# Mutating a minibinder against FlgN

The target was the FlgN protein from Planctomycetota: MPEFITELWLEKHAILTDIYELTQHQYTYVENNQIDGVLDILAQKQRLLARLQQVDSRLTRSGDQKGGSAEDTRNIASGLPEVVKACRELLEKIVQVEQECHARLEKRRDAIAAELGQLHEVSRARAAYMGGNAIPGGELDLTL

The starting binder was: MSERERRRERLRRRIEEVERLAKENLEALKGNVKSLGFDDETAGRFFDWLLRIYETIAEVFKIEFEKEEEKEKAKK

Structure prediction before any mutation:
């Protein structure tokens, strides 16, 4: 019984390791502005997260079967605290990489927004010039 | 079907895929964050970070499409 719980935590650790590796690939795609590659990574992570959720459900049922007795506390096998700690550290690493990915994506969004704003200003200035009189001599046709 | 209509349909499918993946991935992670023993504030920060990355990806797809559409209109 204690080995069964330890095996579930080891499986959880293996899945989180795979997710961390995918998140590192995600970072490379973000750095290279390959947003379609990011989408492919998210789809792969979805399948791993579904497996992780299934492992989590099995852990919850195992705890419910033991009923929360003092015996359950003693069933934390040797090595289990180390595996749980390793899983926490993996999730923290994953989130750190995600934060860096997000910062770069925000910069790209803001750069594109600035370009779009400039395109709109040119379009508005052109429409105002063509719609009437106003600016003598054509100077600064691209301004408001 | 025109090429512009094909590009718009592809954008729509990409946005739907990002939104679907965001819902599924964050829900699947919710139980795991709690089982790892993080407190509610820390867990909330993890969810906020992950949600923001999915939202920003969708925004990048949308605004890239809008920029390309404006560039096409600016050409005569």

Every structure and outcome here is a model-based prediction, and none has been tested experimentally.

## Design 1: N to T at position 25, I to E at 57, I to L at 63

For these mutations, predicted binding was far lower. The binder's N25 had hydrogen-bonded to the backbone of target L42, a bond the shorter threonine lost. E57 placed a charge against the target's hydrophobic V38 and L42, probably at a cost. L63 traded target L116 for R109.

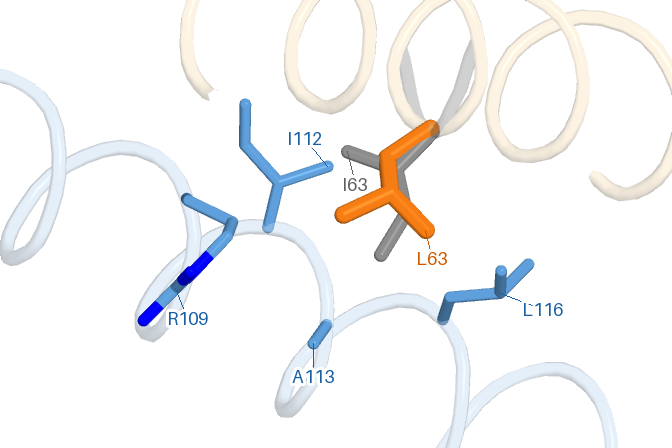
I to L at position 63 with R109, I112, A113 and L116; old side chains are gray, new ones orange and target residues blue. Only one of the repeated predictions is pictured each time, with dashes for its possible hydrogen bonds; the description keeps to bonds found in a majority of the models.

## Design 2: Y to R at position 54, I to V at 57, E to I at 59

The model marked this as probably a worse binder. On the binder's second helix, I59 could not keep the salt bridge to target R109. V57 lost target V38, while R54 put a charge beside target L42.

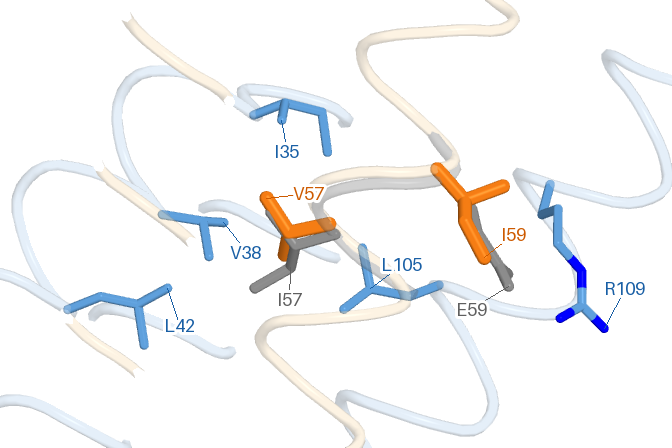
I to V at position 57 and E to I at 59, with target V38, L105 and R109.

## Design 3: G to E at position 37, E to Q at 59, F to H at 61

With these installed, the binder was expected to be inferior. Q59 reduced the salt bridge with target R109 to a hydrogen bond, and H61 offered target I35 a more polar ring. E37, in the binder's loop, found no lasting partner.

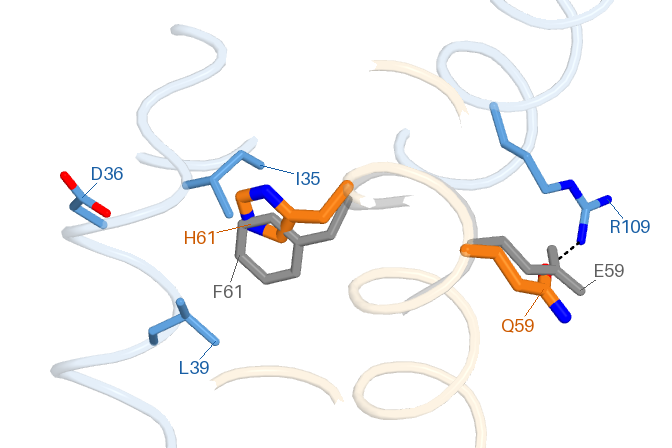
F to H at position 61 and E to Q at 59, with target I35 and R109.

## Design 4: W to K at position 49, I to A at 57, E to I at 70

Predicted affinity went up, and this design became the parent. K49 still lay against target Q99, A57 met target V30 instead of V38 and L105, and I70 presented an uncharged surface to target L119 and H120. The binder's V18 also gained target I35 and L42. The smaller residue at 57 may have let the helices settle closer, but no mutation was tested alone.

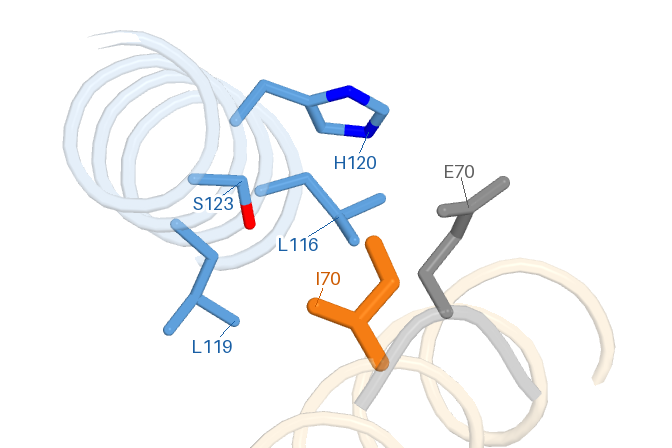
E to I at position 70, with target L116, L119 and H120.

## Design 5: N to Q at position 25, R to L at 52, F to T at 61

Computed binding fell far below the parent's. Q25 lost the hydrogen bond to target L42's backbone; both longer and shorter replacements had now broken it, suggesting that reach mattered. T61 only grazed target I35, where phenylalanine had packed. L52 gained contact with target H102.

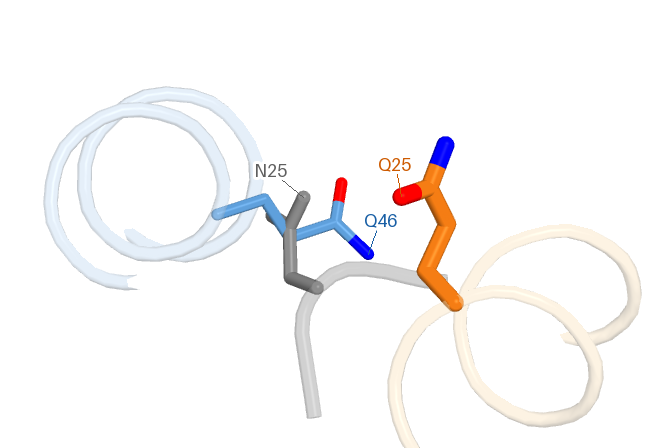
N to Q at position 25 near target Q46, with the old binder laid onto the new pose.

## Design 6: A to L at position 22, E to D at 24

This pair probably made a much worse binder, according to the model. On the binder's first helix, E24 had hydrogen-bonded to target Q46, which the shorter aspartate apparently could not reach. L22 found no steady contact, and the binder shifted.

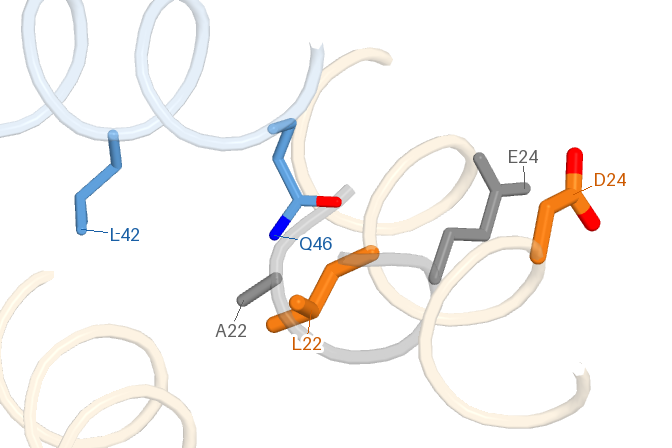
E to D at position 24 and A to L at 22, with target L42 and Q46.

## Design 7: V to W at position 33, Y to L at 54, I to F at 63

With these in place, the binder was predicted to be weaker. Leucine lacked the hydroxyl with which the parent's Y54 had hydrogen-bonded to target Q26 and K45. W33 lost valine's contact with target L91, although F63 spread onto target A113 and L116.

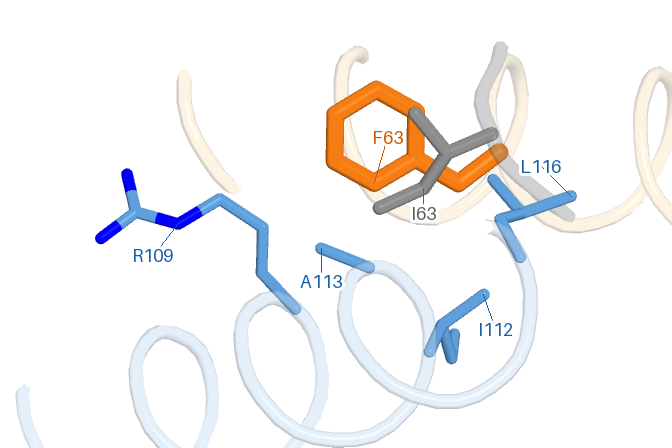
I to F at position 63, with target R109, I112, A113 and L116.

## Design 8: I to R at position 15, L to I at 50, A to D at 57

Predicted affinity dropped sharply. R15 reached target I35 and I50 kept target E98, but D57 pressed a carboxylate against target V30. Stripping water from that charge was probably expensive. The binder's F61 also lost target N33 and I35.

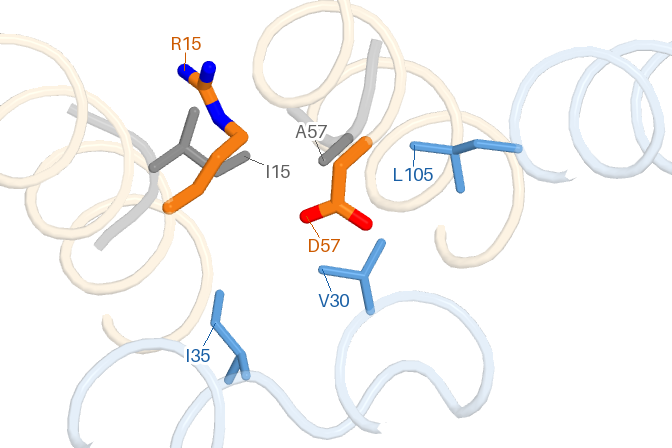
A to D at position 57 and I to R at 15, with target V30, I35 and L105.

## Design 9: K to W at position 49, K to I at 67

For this pair, modelled binding was lower. W49 added target H102 to its contact with Q99. I67 touched more hydrophobic surface but gave up the salt bridge to target E115. The binder shifted, and its R14 lost target I35 and D36.

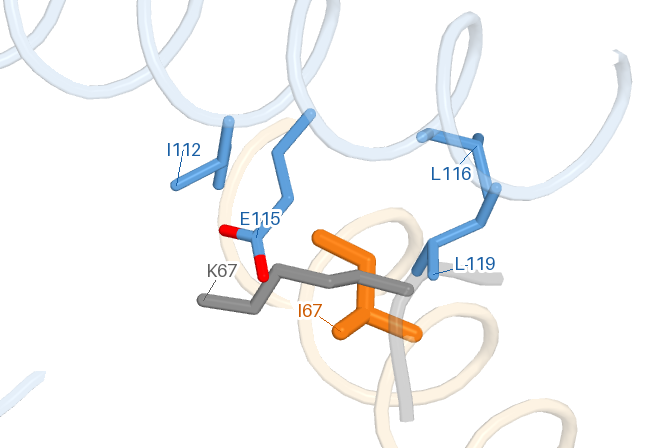
K to I at position 67, with target I112, E115, L116 and L119.

## Design 10: A to I at position 28, L to D at 36, V to I at 60

The prediction pointed to a much worse binder. The parent's L36 had nestled among target W9, C87, R88 and L91, a largely nonpolar site that aspartate all but vacated. That loss plausibly outweighed I60's wider packing, which included target L105 and I112. I28 stayed on target L49.

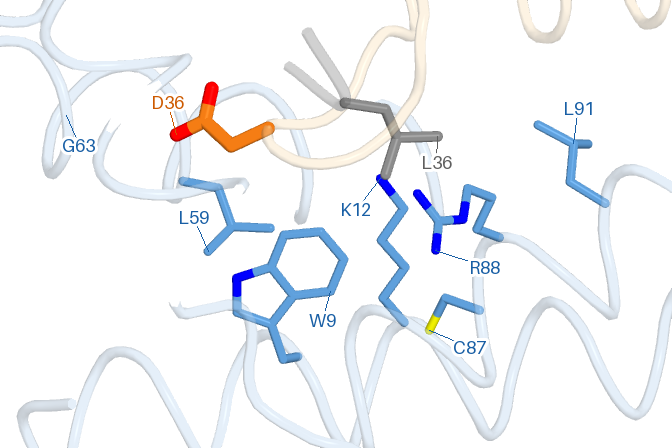
L to D at position 36, with target W9, C87, R88 and L91.

## Design 11: L to I at position 50, A to H at 74

With both installed, the binder was predicted to be about equivalent, and the parent was retained. I50 preserved the contact with target E98. H74, near the binder's end, added a hydrogen bond to target S123, perhaps too exposed to water to matter.

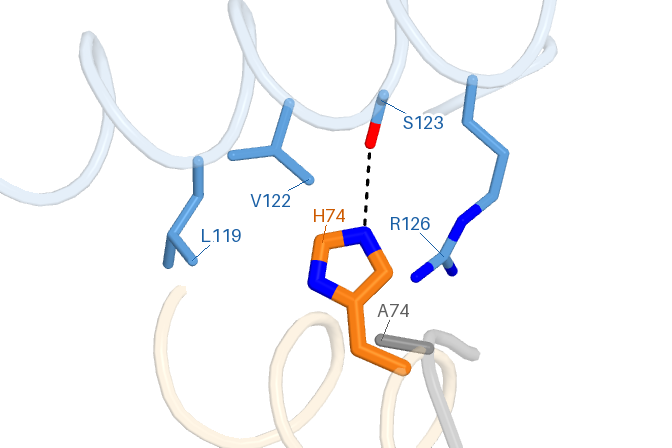
A to H at position 74, with target S123 and R126.

## Design 12: K to R at position 49, A to G at 57, F to I at 61

Predicted affinity went down steeply. R49 added a hydrogen bond to target Q99, and I61 kept target N33 and I35. G57 only brushed target V30 and may have weakened the binder's helix. The contacts alone hardly explained so large a fall.

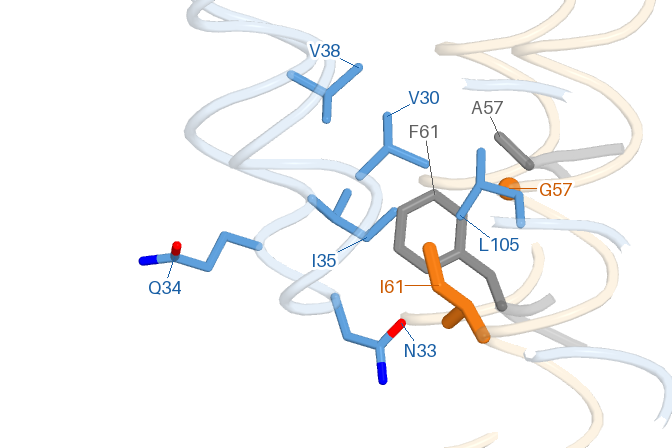
F to I at position 61 and A to G at 57, with target V30, N33 and I35.

## Design 13: F to A at position 46, F to A at 61

For these mutations, computed binding was much lower. The binder's F46 had covered target L91 and V95, which alanine could not do. A61 kept target I35 but lost N33, and the binder's first helix lost packing on target I35 and L39. Both rings may have supported the interface.

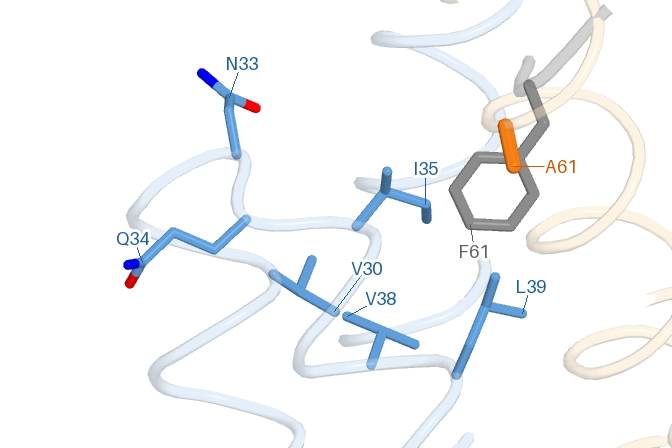
F to A at position 61, with target N33, I35 and V38.

## Design 14: R to E at position 14, K to T at 49, E to D at 64

This was modelled as a probably worse binder. E14 lost the salt bridge to target D36, which it would be expected to repel, and the shorter D64 lost the bridge to target R108. T49 touched target E98 as well as Q99, and the binder moved.

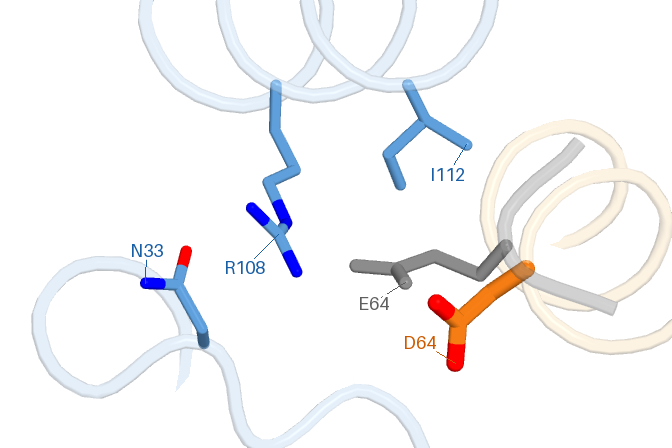
E to D at position 64, with target N33, R108 and I112.

## Design 15: R to K at position 14, R to A at 52

With these installed, the binder was predicted to be superior, and it became the parent. K14 preserved the salt bridge to target D36 and the packing on I35 and L39. A52, like the arginine before it, scarcely met target H102. The contacts did not explain the gain.

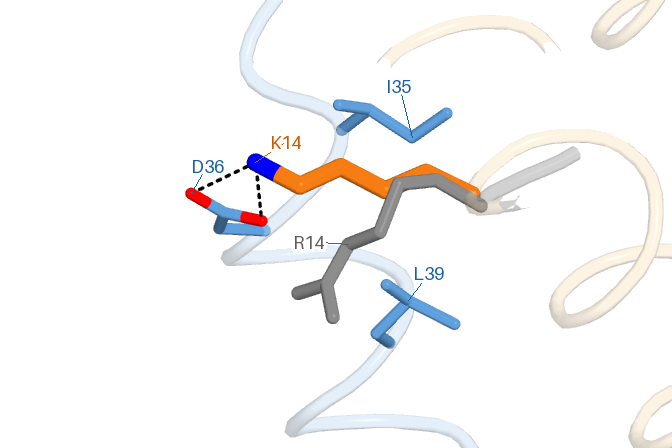
R to K at position 14, with target I35, D36 and L39.

## Design 16: T to I at position 42, I to N at 53

Predicted affinity fell far below the new parent's. The binder's I53 had packed against target Y27, E98 and H102. Asparagine hydrogen-bonded to target Q26 and nearby backbone, probably a poor exchange for nonpolar packing. I42 gained target L91 and E92, but the binder shifted.

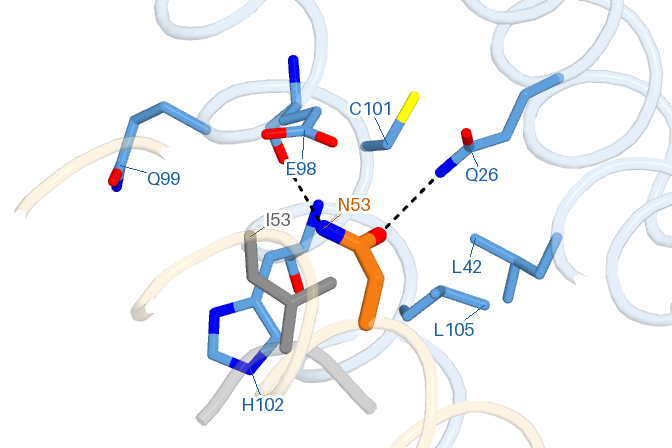
I to N at position 53, with target Q26, E98 and H102.

## Design 17: L to Q at position 21, A to L at 74

For this pair, expected binding was far lower. Polar Q21 abandoned leucine's hydrophobic contact with target L42. L74 gained target V122 and S123, but the binder repositioned and its K14 lost target I35, D36 and L39.

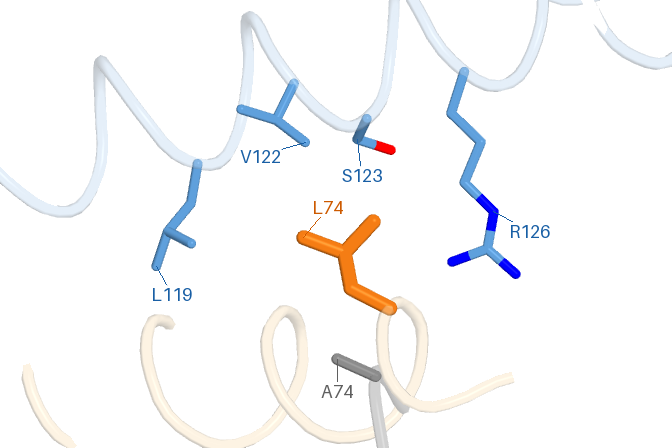
A to L at position 74, with target V122, S123 and R126.

## Design 18: E to R at position 17, L to Y at 36, V to A at 60

The model indicated a probably worse binder. Y36 kept leucine's partners and extended to target K12 and L16, while R17 remained on target L39. A60 only skimmed target L105 and R109, possibly leaving a gap where valine had been.

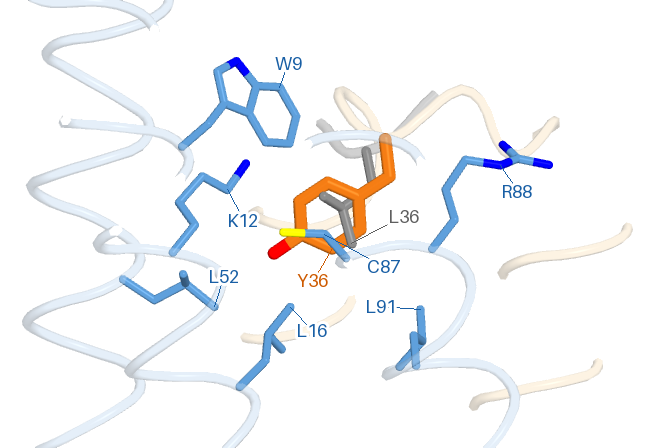
L to Y at position 36, with target W9, K12, L16, C87, R88 and L91.

## Design 19: K to W at position 49, E to A at 66

With these in place, the binder was predicted to be far inferior. W49 added target V95 and H102, while A66 nearly lost target L116. As in design 9, restoring tryptophan coincided with a shifted binder and a broken salt bridge to target D36, hinting that its bulk disturbed the fit.

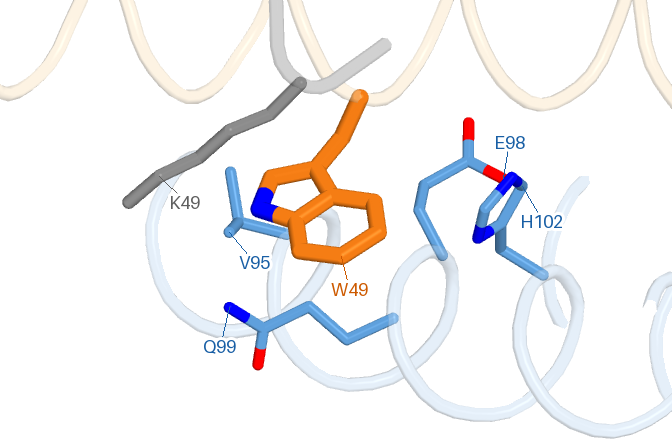
K to W at position 49, with target V95, Q99 and H102.

## What the predictions favor against FlgN

Design 15 was the best overall, with a confidently modelled interface and far better predicted binding than the start. It carried R to K at position 14, W to K at 49, R to A at 52, I to A at 57 and E to I at 70.

Its sequence was: MSERERRRERLRRKIEEVERLAKENLEALKGNVKSLGFDDETAGRFFDKLLAIYETAAEVFKIEFEKEEIKEKAKK

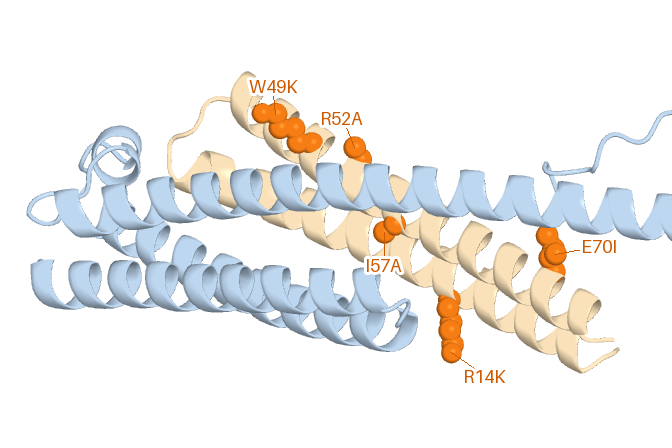
The final complex, with the target pale blue, the binder pale orange and side chains that differ from the start as orange spheres.

Because mutations came in groups, individual preferences remain inferences. The predictions favor hydrophobic binder residues along both helices: L21 on target L42, L36 among target W9, C87 and L91, F46 on target L91 and V95, I53 by target Y27, V60 on target L105, and F61 on target I35. At binder position 57, facing target V30, they favor alanine.

They also favor polar side chains of suitable charge and reach: a positive residue at binder position 14 for target D36, E24 for target Q46, N25 for target L42's backbone, Y54 for target Q26 and K45, E59 for target R109, and K67 for target E115.

They disfavor acids or glycine at binder position 57, polar replacements at 21, 36 and 53, removing the rings at 46 and 61, and tryptophan at 49. Extra contacts did not rescue designs that also gave up established packing or polar partners.